The starting design is a 125-residue nanobody against an antibiotic biosynthesis monooxygenase from Hyphomicrobiales. Its structures and binding effects, however plausible, are computed rather than measured.

Target sequence: MPKFANVVTIEVAPGRRDQVVALLAAHKARLKSEPGTLQFEVLLPKDDDTKVLSFEMYRDAAAFEVHLNGASLAQLREETAGMVMKLHGVHCAVVD

Starting design: QVQLVESGGGLVQAGGSLRLACIASGRTFSLNVMAWFRQAPGKEREFVAAINDSGGRTYYGESVKGRFTISRDNAKNTVYLQMNRLKPEDTAVYFCAASIWDDNLARYPNVYAFWGQGTQVTVSS

Modelled complex:
């Protein structure tokens, strides 16, 4: 089964980027208990302080679905309420 | 802050039709997707339908595909669910939901931050 990648752009509310980054870092730490989540990176665009990105790698599409139904993602959504303006993810197959 | 208020539920005979409405208010300009979910007693919440902000993409649960149509009126911040050929199995509380996340995750309840209180739909035999 091909690996599944998700490249996420998060538009943060003014003044909230540091808080969102901290919450994403805590989320990343919790994902260590999701074995199908192979990699989760929080990225800061060099020239745009209104955004945070995440690069996410999952063993396969089923592992991504486990992540979508997982407690850590639900917690992140609740914690970031009011801090995120938009979230856009590009779902990718990985070319081997 | 977004508030969602559902209307249009009620009692209908099998084979009949109902139209649900969900009016969104508050800070609605950032919403990317609005959806309907339903929950029958003793069952898990089930995805029914979703529509993106422009109305150009729609999504349907397998059990309702071909019978239900989701649409929207952006001038009124309102999403509609036209339910045709209703069956007793469609009996449930119908919830409106909204998210700032992409519509490609529309069927997953975890992506929805905003939920209405629900409207009862009862389909009699």
């Amino acid at each position: 089964m091909p690996k599944f990648a998700n490249v996420v752009t998060i538009e943060v509310a003014p003044g909230r980027r540091d808080q969102v980054v901290a919450l994403l870092a805590a989320h990343k730490a919790r994902l260590k208990s999701e074995p199908g989540t192979l990699q989760f990176e929080v990225l800061l665009p060099k020239d745009d302080d209104t955004k945070v990105l995440s690069f996410e790698m999952y063993r396969d599409a089923a592992a991504f679905e486990v992540h979508l139904n997982g407690a850590s993602l639900a917690q992140l959504r609740e914690e970031t309420a009011g801090m995120v303006m938009k979230l856009h993810g590009v779902h990718c197959a990985v070319v081997d | 802050q977004v508030q969602l208020v559902e209307s249009g539920g009620g009692l209908v005979q099998a084979g009949g039709s109902l139209r649900l409405a969900c009016i969104a208010s508050g800070r609605t300009f950032s919403l990317n997707v609005m959806a309907w979910f339903r929950q029958a007693p003793g069952k898990e919440r089930e995805f029914v339908a979703a529509i993106n902000d422009s109305g150009g993409r729609t999504y349907y649960g397998e059990s309702v595909k071909g019978r239900f149509t989701i649409s929207r009126d952006n001038a009124k911040n309102t999403v509609y669910l036209q339910m045709n050929r209703l069956k007793p199995e469609d009996t449930a509380v119908y919830f409106c939901a909204a998210s700032i996340w992409d519509d490609n995750l529309a069927r997953y309840p975890n992506v929805y931050a905003f939920w209405g209180q629900g409207t009862q739909v009862t389909v009699s035999s």

Residues are numbered sequentially along each chain, without an antibody numbering scheme. The binder's CDR3 lies along a target strand, where I100 and D102 form backbone hydrogen bonds with L87. Binder W101 rests between that strand and helical L73, while L105 and Y108 lean on helical L68. From CDR1, F29 and N32 reach target M85 and K86.

## Candidate 1

The changes are D102N/N104I/A113D, all in CDR3. D102 hydrogen-bonds to target L87, H88 and G89, N104 bonds to the G89 backbone, and A113 grazes R77. This mutant should bind the target more avidly than the starting design, and it becomes the best design so far.

N102 keeps the L87 and G89 bonds and rests against H88 without bonding to it. I104 only brushes R77, and D113 finds no steady partner. The binder shifts, bringing its D103 to target N6 and F64 and switching its N32 from K86 to the L87 backbone. This reseating may explain the gain, but no single change can be credited.

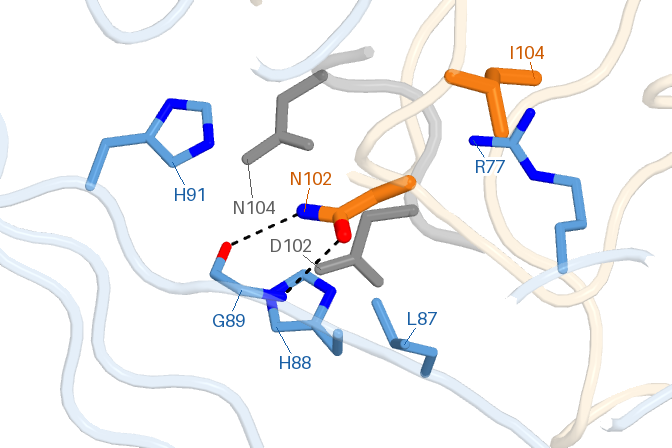
D102N/N104I near target R77, L87, H88, G89 and H91, with old side chains gray, new ones orange and target residues blue. These views use one predicted model apiece and draw its polar contacts as dashes; the discussion ignores those that don't recur across predictions.

## Candidate 2

N102L replaces the amide lying along target L87, H88 and G89. The variant should bind far less tightly than the best design so far. No dependable bound arrangement emerges. Leucine is similar in size but has no side-chain hydrogen bonding, which this strand edge probably requires.

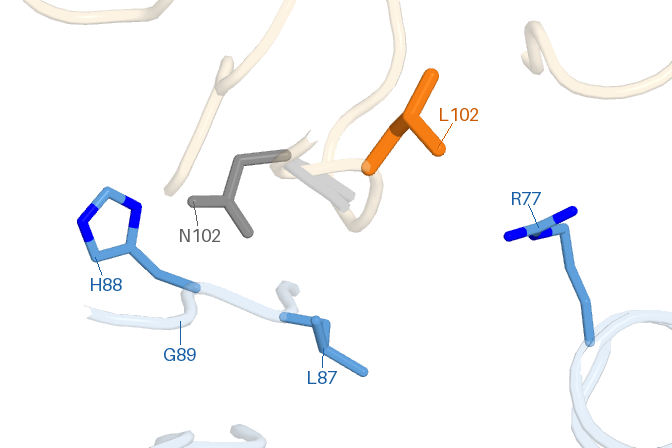
N102L, overlaid on the earlier pose, near target L87, H88 and G89.

## Candidate 3

N32S/N102D/I104N shortens the CDR1 residue bonded to target L87 and H88, and restores the original residues at 102, on the strand, and 104, near R77. Once these are introduced, the predicted interaction weakens sharply. The binder's placement is uncertain. Serine may fall short of the strand, though the reversions could also be responsible.

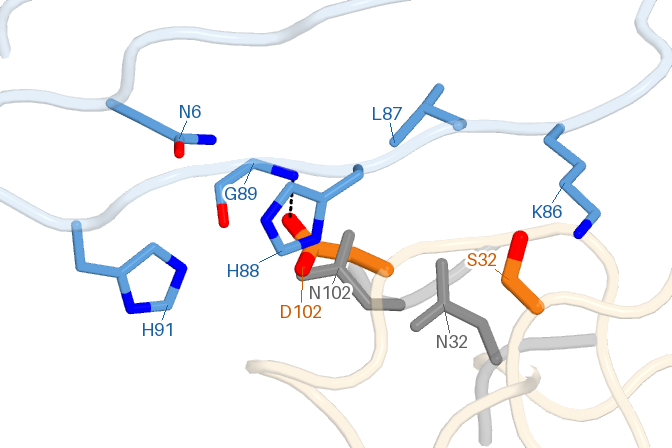
N102D and N32S near target K86, L87, H88 and G89.

## Candidate 4

L31R/W101Y/V111W alters W101, which nestles against target L73, R77 and L87, and two residues that skim K86 and R77, respectively. Contact with the target should weaken greatly. No clear interface forms. Tyrosine offers less nonpolar surface than tryptophan, but the two bulkier replacements may contribute.

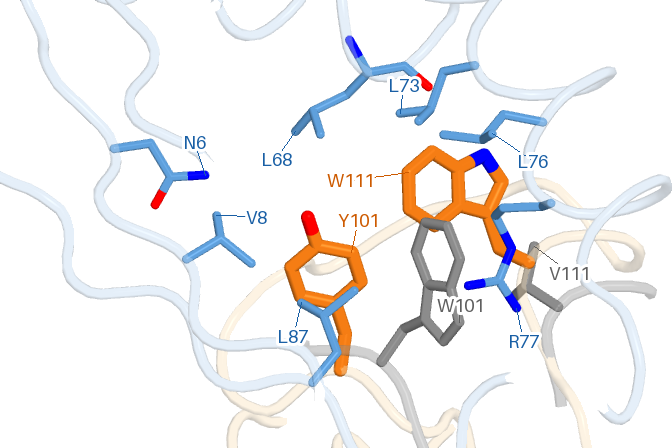
W101Y/V111W near target L73, L76, R77 and L87.

## Candidate 5

In D103G/V111I, the outgoing aspartate bonds to target N6, H91 and, through backbone, R77, and lies against F64. The valine grazes R77. The mutant should bind far less avidly than the best design so far. Its position is unresolved. Glycine removes the carboxylate and loosens the loop, a likelier cause than the added methyl group at 111.

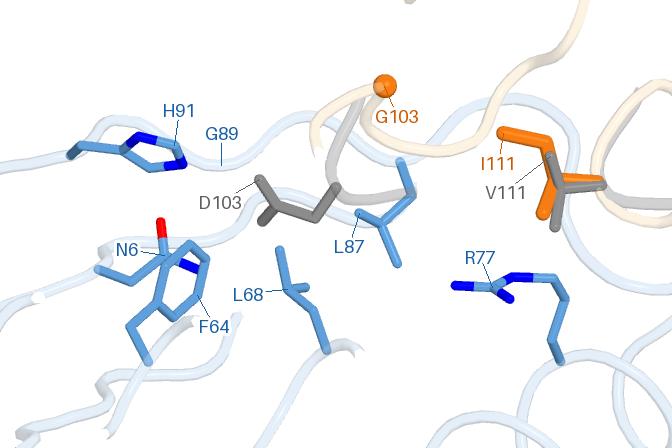
D103G/V111I, overlaid on the earlier pose, near target N6, F64, R77 and H91.

## Candidate 6

W101I puts a branched aliphatic side chain in place of the ring against target L73, R77 and L87. The variant should bind much less tightly than the best design so far. The model cannot place it reliably. Hydrophobicity alone seems insufficient, perhaps because only a broad ring spans helix and strand.

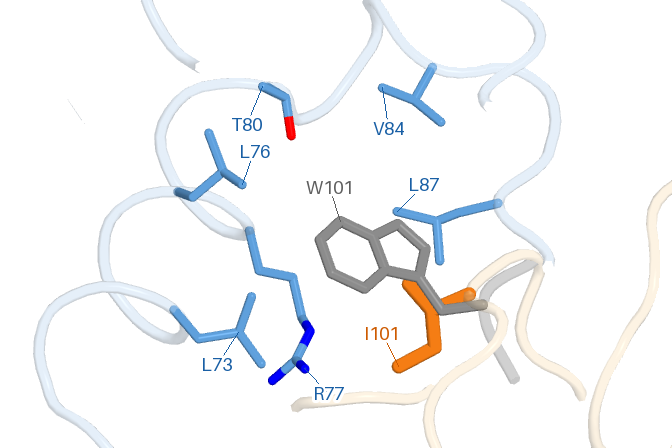
W101I, overlaid on the earlier pose, near target L73, R77 and L87.

## Candidate 7

N32S/I100W/W101V alters three residues that meet target L87. N32 also reaches H88, I100 covers V84 and M85, and W101 touches L73 and R77. With these changes, the predicted interaction weakens severely, and no convincing complex remains. A tryptophan at 100 apparently cannot rescue its loss at 101, although N32S clouds the comparison.

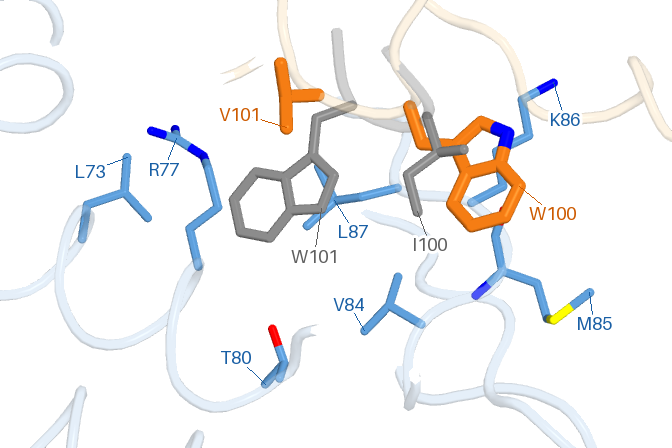
I100W/W101V, overlaid on the earlier pose, near target L73, V84, M85 and L87.

## Candidate 8

W101D/V111T makes polar both the residue against target L73, R77 and L87 and the one brushing R77. When it is applied, contact should weaken drastically. No binding mode stands out. Aspartate could in principle pair with R77, but a small charged group probably suits the neighboring leucines poorly.

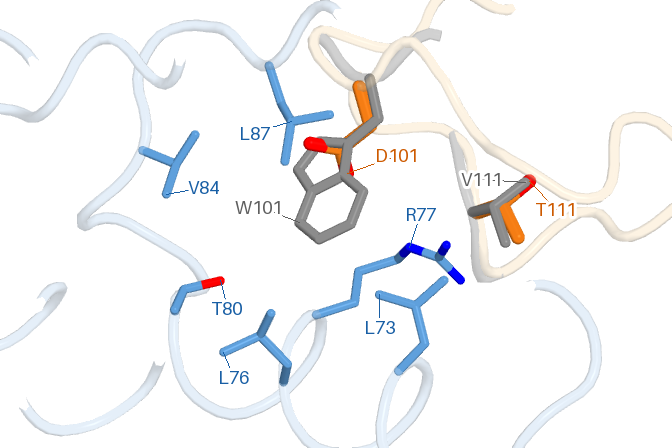
W101D/V111T, overlaid on the earlier pose, near target L73, R77 and L87.

## Candidate 9

N102D alone restores the acid beside target L87, H88 and G89. The mutant should bind far less avidly than the best design so far, and it has no trustworthy placement. Since the starting design accommodates aspartate, the preference likely depends on context. The reseated loop may need a neutral group or the amide's hydrogen-bond donor.

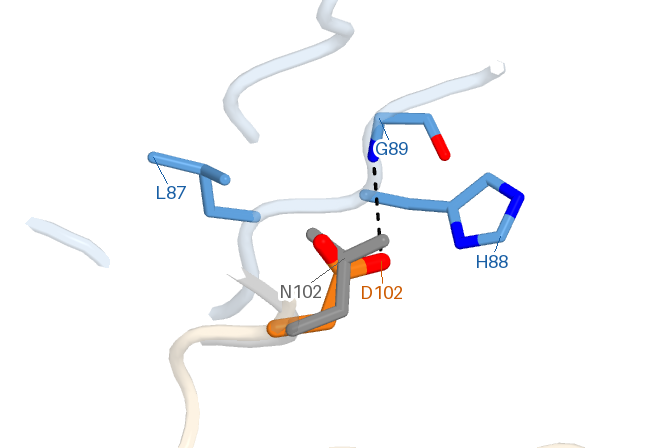
N102D beside target L87, H88 and G89.

## Candidate 10

F29N/S30E/W101D changes two CDR1 residues, bonded through backbone atoms to target K86 and M85, along with the tryptophan against L73, R77 and L87. The variant should bind much less tightly than the best design so far. Its contacts cannot be assigned. Losing the tryptophan could suffice, so little is learned about CDR1.

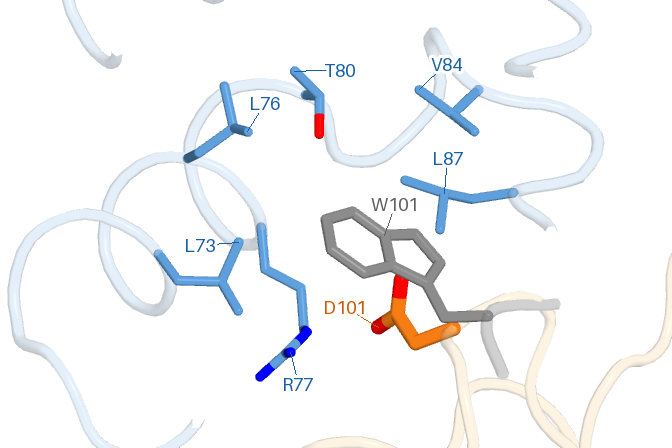
W101D, overlaid on the earlier pose, near target L73, R77 and L87.

## Candidate 11

L31I/Y108K changes a CDR1 leucine that skims target K86 and a CDR3 tyrosine that no longer has a steady partner. Once these are introduced, the predicted interaction strengthens, and this becomes the best design so far.

I31 still only skims K86 and K108 makes no lasting contact, so their contacts do not explain the gain. In this model, binder D113 forms a salt bridge with target R77, and V111 bonds to it through its backbone.

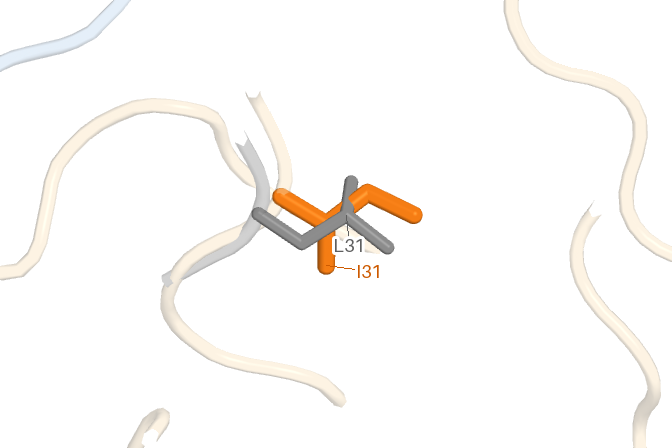
L31I, with no target residue close enough to be drawn.

## Candidate 12

S30R/D53Y/D113E replaces a serine bonded to the target's M85 backbone, a CDR2 aspartate grazing K86 and H88, and the salt-bridge partner of R77. Contact should weaken greatly. The binder finds no settled position. Adding positive charge and removing an acid near K86 may be unfavorable, and glutamate may fit R77 less well.

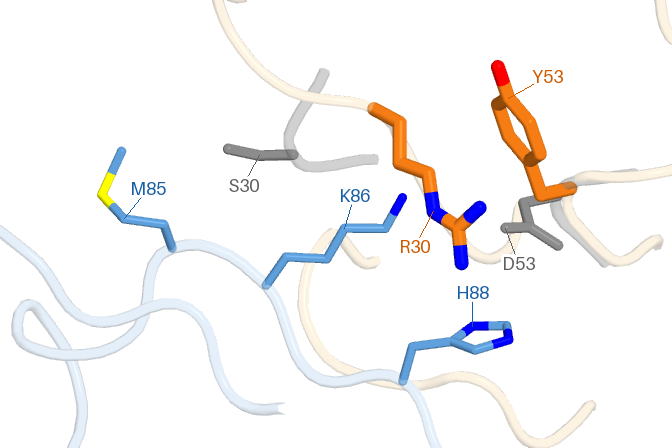
S30R/D53Y, overlaid on the earlier pose, near target M85, K86 and H88.

## Candidate 13

N102D is now tested alongside I31 and K108, with the asparagine still on target L87, H88 and G89. The mutant should bind far less avidly than the best design so far. Its placement is again unreliable, suggesting that the preference for the amide survives those changes.

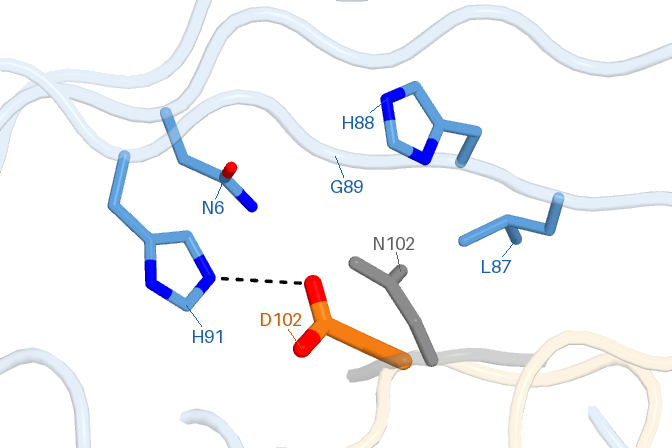
N102D near target N6, L87, H88, G89 and H91.

## Candidate 14

N102D/V111I combines the same swap at the strand with a larger residue at 111, whose backbone bonds to target R77. The variant should bind much less tightly than the best design so far. No firm interface appears. N102D alone does as much, leaving the effect of isoleucine unknown.

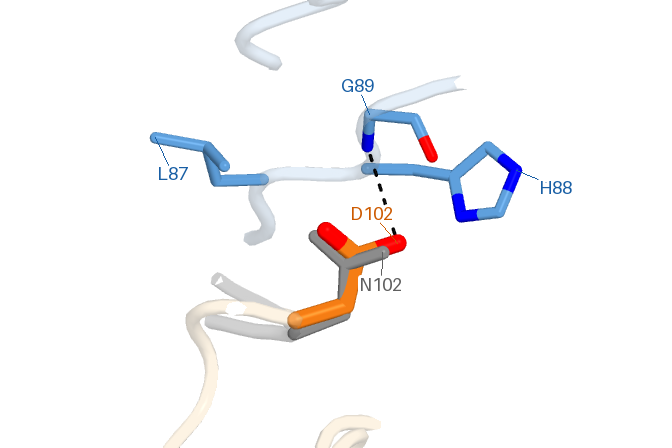
N102D against target L87, H88 and G89.

## Candidate 15

D103S shortens and neutralizes the side chain bonded to target N6 and H91. Once it is introduced, the predicted interaction weakens sharply, with no credible bound position. Like glycine, serine probably cannot bridge these two strand residues, and here the change is isolated.

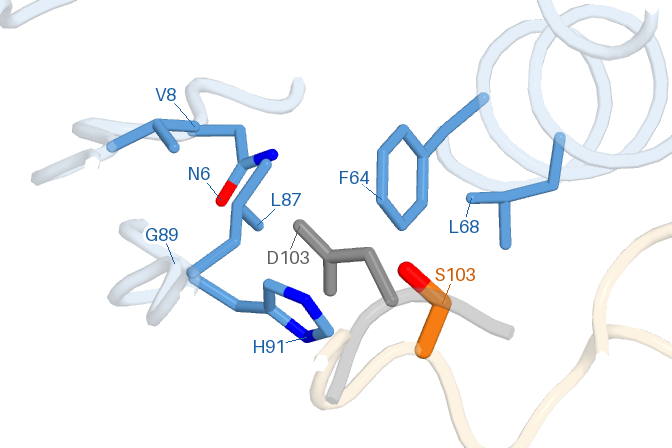
D103S near target N6, F64 and H91.

## Candidate 16

D53E/V111L/Y112W enlarges three residues. D53 skims target K86 and H88, V111 bonds to R77 through its backbone, and Y112 brushes R77. Contact should weaken drastically. The complex is poorly defined. Crowding near the helix is plausible, but the changes cannot be separated.

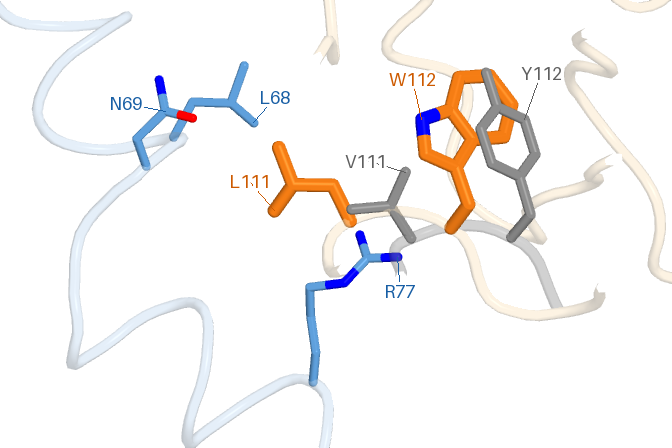
V111L/Y112W near target L68, N69 and R77.

## Candidate 17

S30Q lengthens the CDR1 residue bonded to the backbone of target M85. The mutant should bind more avidly than the best design so far, and it is kept. Q30 preserves that bond and also lies against M85. Its longer, neutral side chain likely adds packing without sacrificing the polar contact.

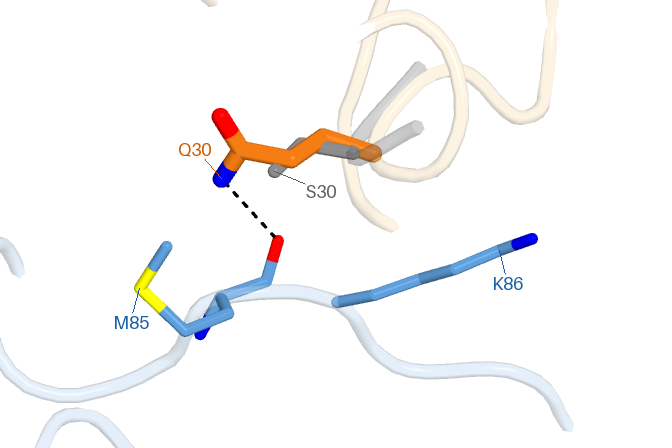
S30Q beside target M85 and K86.

## What the target favors

The overall best design is candidate 17, carrying S30Q/L31I/D102N/N104I/Y108K/A113D. It is predicted to bind far better than the start, with a confidently modelled interface.

Final design: QVQLVESGGGLVQAGGSLRLACIASGRTFQINVMAWFRQAPGKEREFVAAINDSGGRTYYGESVKGRFTISRDNAKNTVYLQMNRLKPEDTAVYFCAASIWNDILARKPNVYDFWGQGTQVTVSS

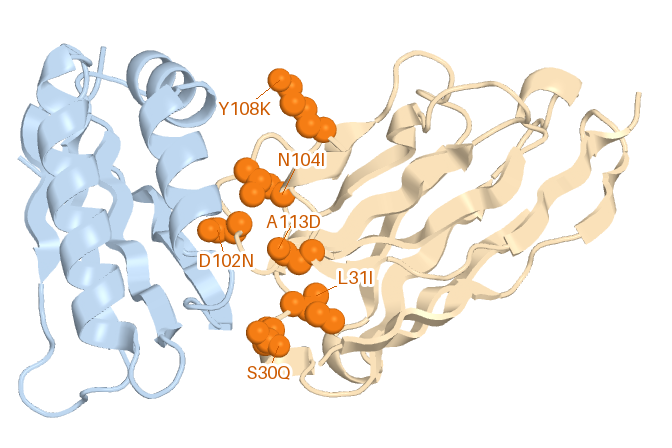
The whole final complex, with the target pale blue, the binder pale orange and side chains that differ from the start as orange spheres.

The predictions favor a CDR3 that pairs with the target's strand at L87 through the backbones of binder positions 100 and 102. Single changes support a broad tryptophan at 101 against target L73, R77 and L87, a neutral asparagine at 102 beside H88 and G89, and an aspartate at 103 bridging N6 and H91. They also support glutamine at 30, on target M85.

Other contacts are less directly tested. Binder F29, I100 and L105 supply nonpolar surface for target M85, V84 and L68, respectively. Binder N32 and D53 hydrogen-bond to H88, and D113 pairs with R77.

The predictions disfavor a smaller side chain at 101 or 103, and leucine or aspartate at 102 in the reseated loop. Extra bulk at 53, 100, 111 or 112 appears only in much poorer combinations, which warrants caution without showing that it is the cause.